User: The target is a nucleotide modification associated domain-containing protein from Bacillota.

Target sequence: MNYVETGKQIGELVQIKNEMYGDAFNKSGEFLEILYPDGIRPDQYKDMLAVVRIFDKLMRVANGNQGNENAFMDIAGYGILKSIEDKSE

Starting minibinder: SLVDKYAEELKSAKNATSKFFKLLSLAYLLGGGNAEEIKEAIYKIAKKASDDPDVKRLFRAFSLLFGFKQ

Predicted complex (target, then binder):
């Protein structure tokens, strides 16, 4: 067990996660501000959560990730579910 | 054109959230399951419909995400 070596490994992991997490986190907030310029009310939480989940998939597409070709199928699935909810009004 | 038709359908959606989902659905249909074609479809449909204030905001949001140029 080597505390210095372990500390370096943890520091490298935190650096990578903070860069990835921070960029995605900032972009998702900016995206939500554009969609909801006046903020959100409790009756919008379900829609906002769906938007955030789709945004995560869109980020993977934007990064050119090969595993993300199924992302648009997942996104289309969310669109179908939302369309059904809107028509029930 | 199909883009023109989809731009009109997009603008008819109820609110910004519904337009967000509608844009993605229409782009998926136009792009045929190919990720790059779907991204191009998002650009084309949102650009065409960008006289709608909600769509203008969506276009800006997707431009930040995908790096679209005006």
């Amino acid at each position: 067990m080597n505390y210095v070596e372990t500390g370096k490994q943890i520091g490298e992991l935190v650096q990578i996660k903070n860069e990835m997490y921070g960029d995605a986190f900032n972009k998702s907030g900016e995206f939500l501000e554009i969609l909801y310029p006046d903020g959100i009310r409790p009756d919008q939480y379900k829609d906002m959560l769906a938007v955030v989940r789709i945004f995560d998939k869109l980020m993977r597409v934007a990064n050119g990730n090969q595993g993300n070709e199924n992302a648009f199928m997942d996104i289309a699935g969310y669109g179908i579910l939302k369309s059904i909810e809107d028509k029930s009004e | 054109s199909l883009v023109d038709k989809y731009a009109e359908e997009l603008k008819s959606a109820k609110n910004a959230t519904s337009k967000f989902f509608k844009l993605l659905s229409l782009a998926y249909l136009l792009g045929g399951g190919n990720a790059e074609e779907i991204k191009e479809a998002i650009y084309k449909i949102a650009k065409k419909a960008s006289d709608d204030p909600d769509v203008k905001r969506l276009f800006r949001a997707f431009s930040l995400l995908f790096g679209f140029k005006q």

Model: Every structure and effect described here is a computed prediction, not a measurement.

User: What does Y28R/F66V do to the binder?

Model: Tyr28 in helix 2 touches target Phe72, Met73 and Ala76; Phe66 in helix 4 touches target Val61 and Ala62. Predicted affinity is about unchanged, so the start remains the current lead. Arg28 loses Phe72 and Val66 only grazes target Leu58, suggesting neither ring is essential here.

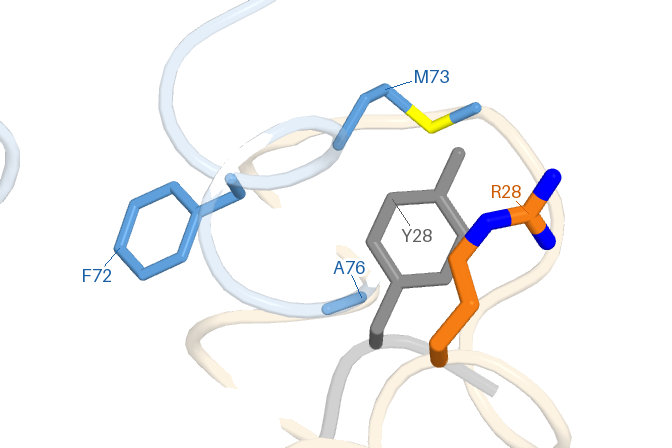
Y28R beside target Phe72, Met73 and Ala76, with the old side chain gray, the new orange and target residues blue. Each close-up shows one of several predicted models, with close polar atoms joined by dashes; only those that persist from model to model count as bonds in the text.

User: And F20M?

Model: Phe20 in helix 2 nestles among target Phe31, Leu35, Val51, Ile54 and Leu58. The calculation has no clear preference, and Phe20 stays. Methionine keeps only Phe31 and Val51, but its hydrophobicity may suffice.

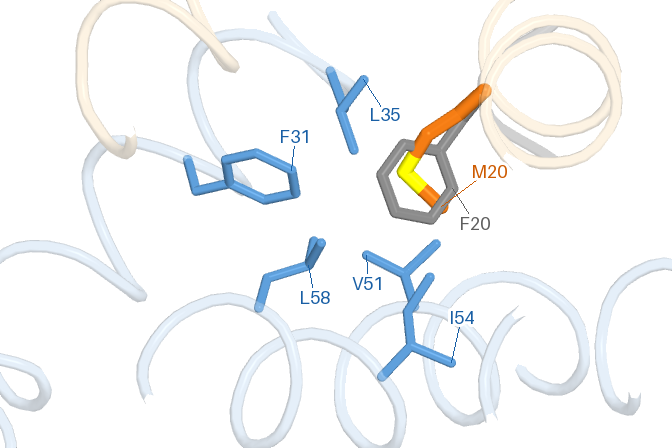
F20M among target Phe31, Leu35, Val51, Ile54 and Leu58.

User: What about F21V/R57K?

Model: Phe21 in helix 2 contacts target Ala50, Val51, Ile54, Tyr78 and Lys82; Arg57 in helix 4 hydrogen-bonds to the backbone of target Ile34. Predicted binding holds steady, and neither substitution is kept. Val21 touches target Tyr78 and Gly79, while Lys57 meets Ile34 without the bond. The lost contacts seem dispensable here.

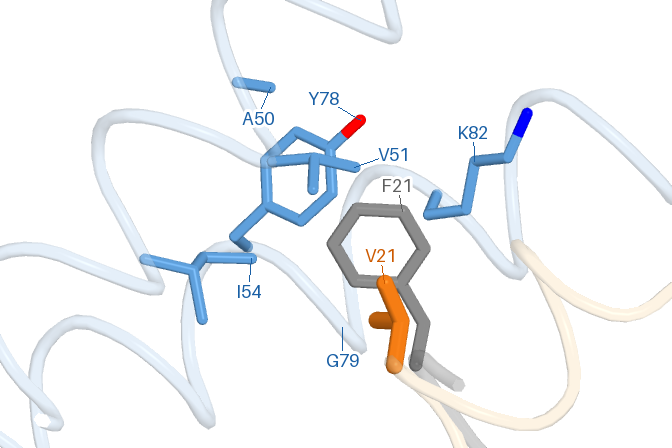
F21V near target Ile54, Tyr78 and Gly79.

User: How does F21W compare?

Model: It enlarges the same ring, lying between target Ile54 and Tyr78. Computed affinity is similar, so Phe21 stays. Tryptophan keeps the old contacts and adds target Gly79, so this site appears to accept hydrophobic residues of several sizes.

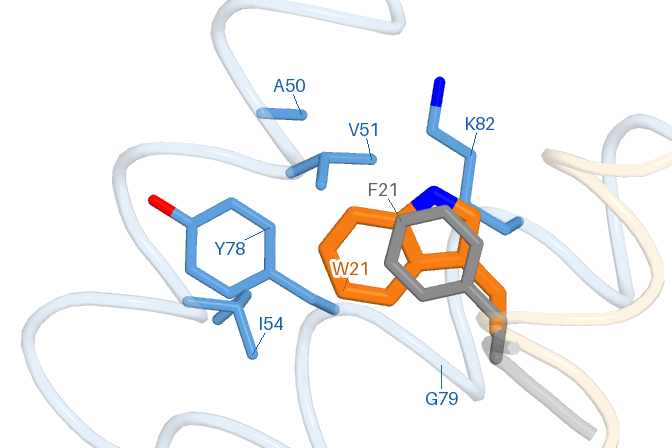
F21W near target Ile54, Tyr78, Gly79 and Lys82.

User: What happens with L24N?

Model: Leu24 in helix 2 rests against target Ile75. Predicted affinity stays level, and the substitution is set aside. Asparagine still reaches Ile75, which may explain the tolerance.

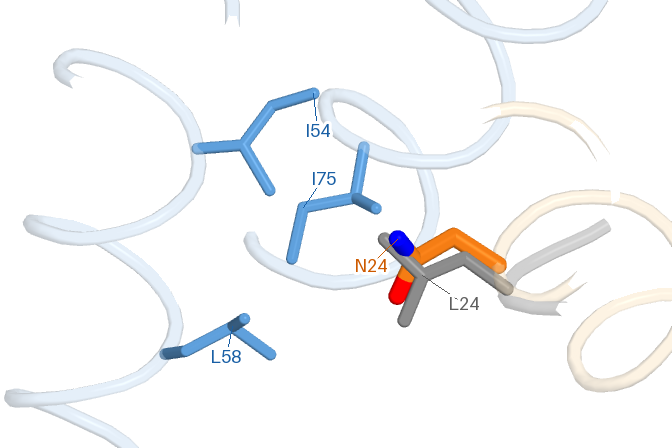
L24N with target Ile54, Leu58 and Ile75.

User: And K14R?

Model: Lys14, in a binder loop, forms a salt bridge with target Glu89. The calculation is indifferent, leaving Lys14 in place. Arginine finds no stable partner, implying the bridge contributes little.

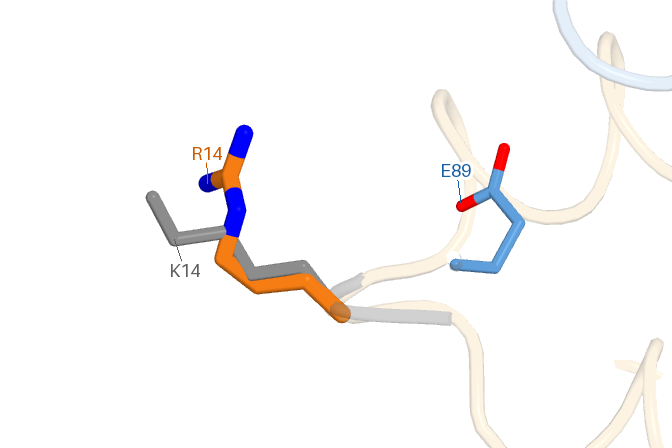
K14R with target Glu89.

User: What about S18T?

Model: Ser18 in helix 2 hydrogen-bonds to target Asp86. Modelled binding hardly moves, and serine stays. Threonine merely brushes Asp86, so this bond also looks dispensable.

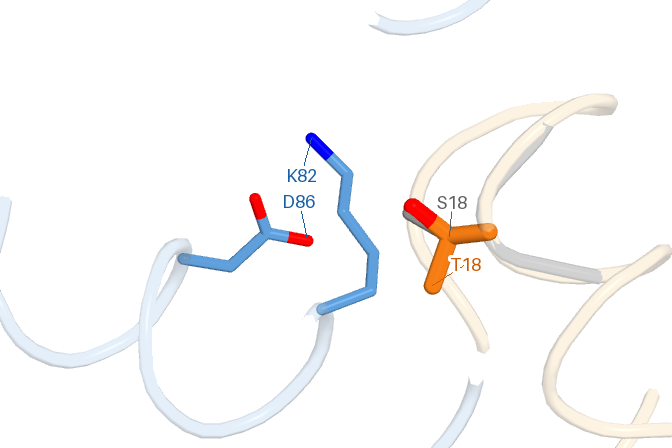
S18T near target Lys82 and Asp86.

User: What does T17V/S25V do?

Model: Both sit in helix 2. Thr17 hydrogen-bonds to target Tyr36 and touches Asp47, while Ser25 grazes target Gly79. Predicted affinity increases greatly, making this the current lead. Val17 lies against target Leu35, Tyr36 and Asp47, and Val25 settles onto Gly79. Nonpolar side chains probably suit these surfaces better than hydroxyls, with glycine leaving room for close approach, though this step cannot separate the two substitutions.

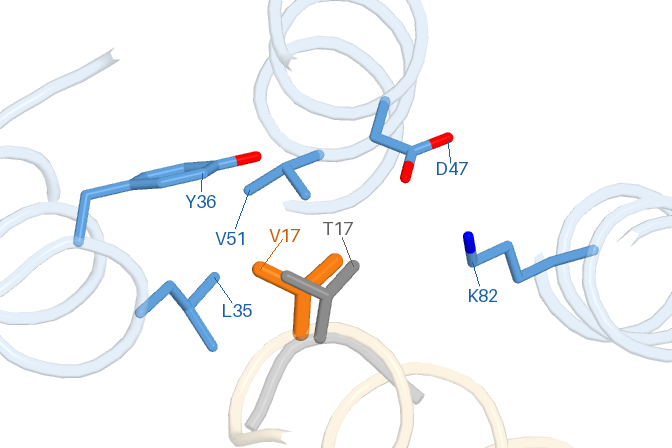
T17V beside target Leu35, Tyr36 and Asp47.

User: And L24N on this background?

Model: The leucine being replaced again touches target Ile75. This time the substitution is predicted to boost binding, and it joins the current lead. Asn24 retains Ile75, while binder Phe21, Arg57 and Ala61 gain target Asp47, Pro37 and Ile34, respectively, and some other contacts disappear. A subtle reseating may be responsible; the effect evidently depends on the surrounding sequence.

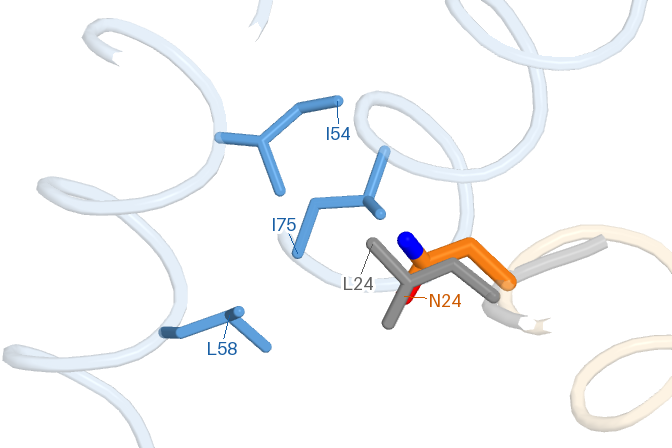
L24N near target Ile54, Leu58 and Ile75.

User: How does F21W/L64W fare?

Model: Binder Phe21 spans a target patch including Asp47, Ala50 and Tyr78; Leu64 in helix 4 contacts target Lys27, Glu30 and Phe31. The calculation strongly disfavors the pair, which is dropped. Trp21 loses Asp47 and Ala50, while Trp64 trades Glu30 and Phe31 for target Phe55. Since F21W was tolerated earlier, bulk at 64 is the likelier cause, although the background has changed.

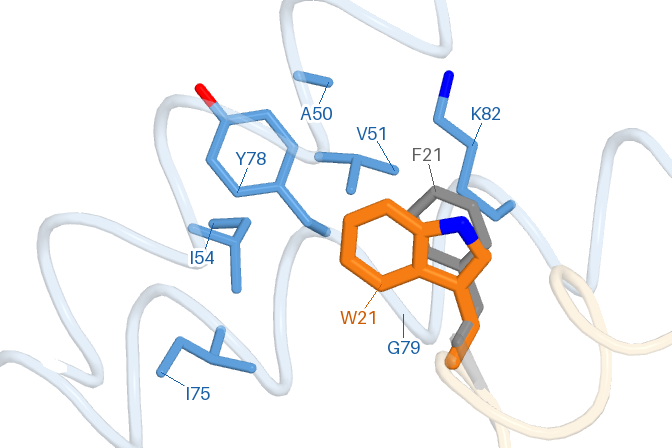
F21W among target Ala50, Val51, Ile54 and Tyr78.

User: What about L58V?

Model: The binder's Leu58, in helix 4, only skims target Leu35. Predicted affinity increases, and valine enters the current lead. Its own contact remains marginal, but binder Ala61 gains Leu35, binder Ile42 gains target Phe72, and binder Leu64 makes a backbone hydrogen bond with target Lys27. A smaller side chain may let the helix settle better.

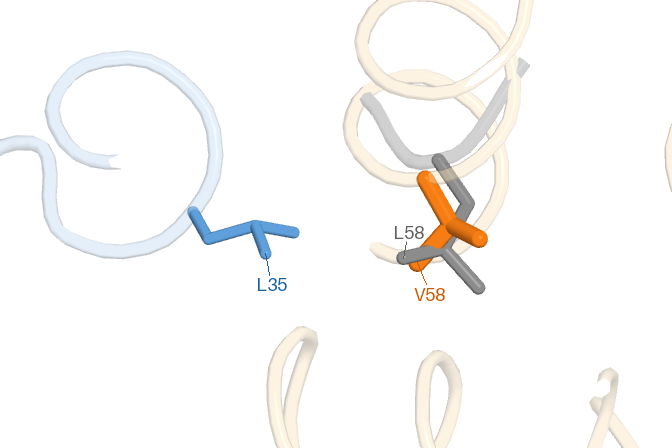
L58V beside target Leu35.

User: And V17F?

Model: Binder Val17 now touches target Leu35 and Tyr36. The substitution is predicted to diminish binding, so valine stays. Phenylalanine leaves Leu35 and adds target Gln44, Asp47, Met48 and Val51, but binder Phe20 loses target Leu58, and binder Phe21 loses target Tyr78 and Gly79. The larger ring seems to gain contacts at its neighbors' expense.

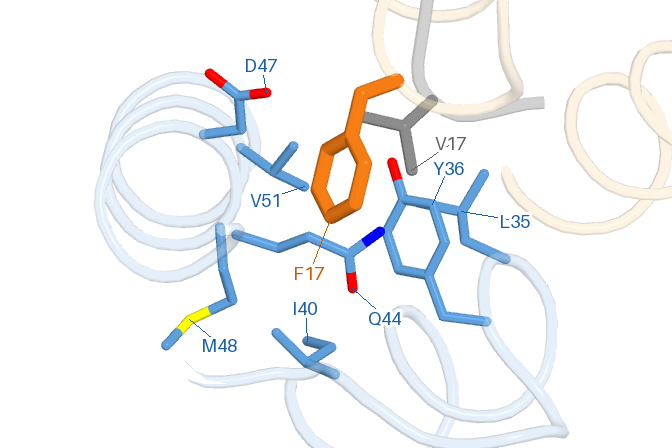
V17F among target Tyr36, Gln44, Asp47 and Met48.

User: What happens with I38S?

Model: Ile38 in helix 3 leans on target Phe72. Predicted affinity decreases, and isoleucine is retained. Serine still touches Phe72, but binder Ala35 loses target Asn68 and Glu69. A small polar residue probably covers the ring poorly and loosens this helix's hold.

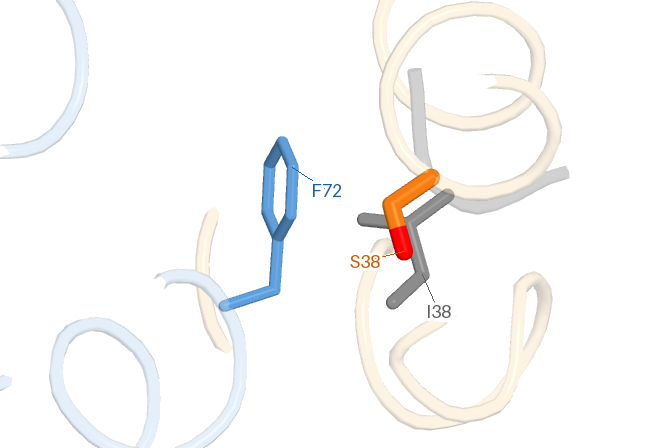
I38S beside target Phe72.

User: How about N24V?

Model: Binder Asn24 contacts target Ile75. Computed affinity decreases sharply, so asparagine stays. Valine also touches Ile75, but the backbone hydrogen bonds with target Glu69 and Lys27 vanish. Leucine was tolerated, so branching close to the backbone is a likelier problem than hydrophobicity, though the local contacts do not settle this.

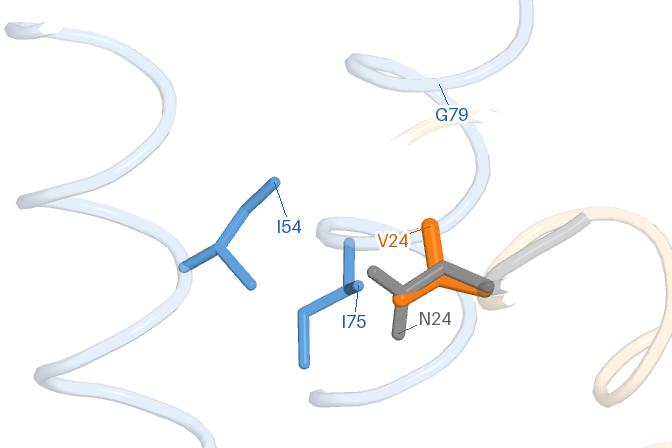
N24V near target Ile54, Ile75 and Gly79.

User: And A61R?

Model: Ala61 in helix 4 tucks against target Phe31, Ile34 and Leu35. Arginine is heavily disfavored by the calculation and is discarded. No reliable bound arrangement emerges, probably because a long, charged side chain cannot fit this tight hydrophobic spot.

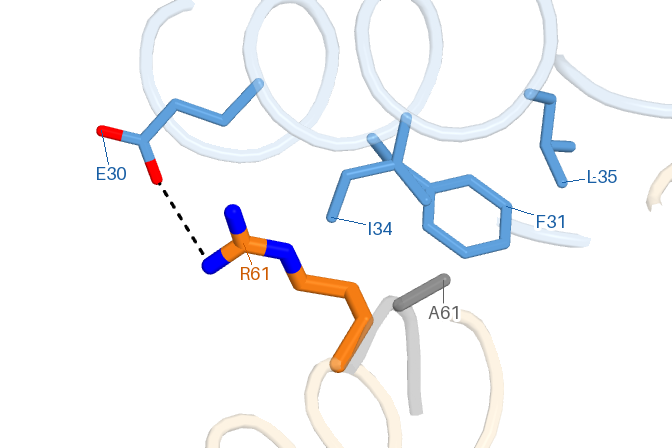
A61R with target Glu30, Phe31, Ile34 and Leu35.

User: What does F20D do?

Model: Binder Phe20 still sits among target Phe31, Leu35, Val51, Ile54 and Leu58. Aspartate is predicted to diminish binding severely and is not kept. The binder can no longer be placed with confidence. Given the earlier tolerance for methionine, burying a charge is probably more costly than losing the ring.

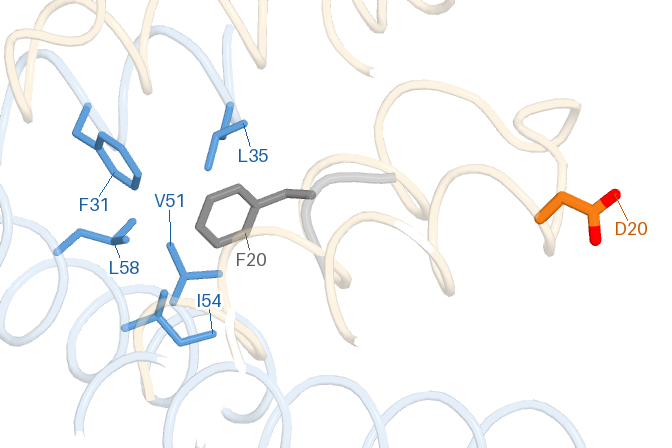
F20D laid onto the earlier design's pose, among target Phe31, Leu35, Val51, Ile54 and Leu58.

User: What about Y28F/L64Q?

Model: Binder Tyr28 contacts target Phe72, Met73 and Ala76; binder Leu64 contacts target Lys27, Glu30 and Phe31. Predicted affinity decreases steeply, and the current lead stands. Phe28 preserves the ring's contacts, whereas Gln64 loses the backbone bond with Lys27 and only brushes target Glu30 and Ile34. That points to lost packing at 64, although neither substitution is tested alone.

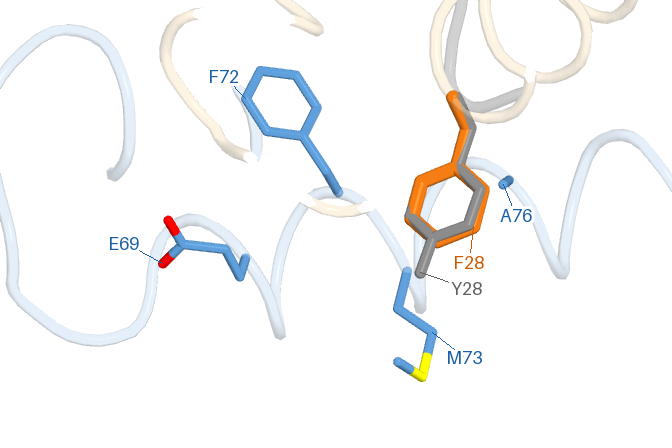
Y28F beside target Phe72, Met73 and Ala76.

User: Which design ranks highest overall?

Model: The one carrying T17V/L24N/S25V/L58V, which has a confidently modelled interface and is predicted to bind far better than the start.

Final sequence: SLVDKYAEELKSAKNAVSKFFKLNVLAYLLGGGNAEEIKEAIYKIAKKASDDPDVKRVFRAFSLLFGFKQ

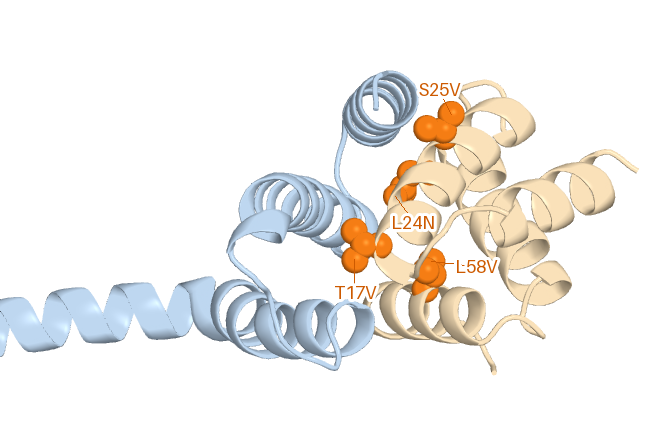
The final complex, with the target pale blue, the binder pale orange and side chains that differ from the start as orange spheres.

User: What does this target want from a binder?

Model: The predictions favor a largely hydrophobic face built from helices 2 and 4. Binder Phe20 fills the patch around target Phe31 and Val51, and binder Phe21 spans target Ile54 and Tyr78; both positions accept other nonpolar residues in the starting background. Helix 4 is favored with a small Ala61 against target Ile34 and Leu35, a compact Val58, and probably leucine at 64, while binder Phe62, Leu65 and Phe66 gather around target Leu58. Target Phe72 is covered by binder Tyr28 and Ile38, with isoleucine preferred over serine.

The calculation also favors valines at binder positions 17 and 25 as a pair and, once they are present, asparagine at 24. The polar contacts of binder Lys14, Ser18 and Arg57 seem to matter little. The predictions argue against charge at 20, a long charged residue at 61, phenylalanine at 17, valine at 24 and, less certainly, bulky or polar replacements at 64.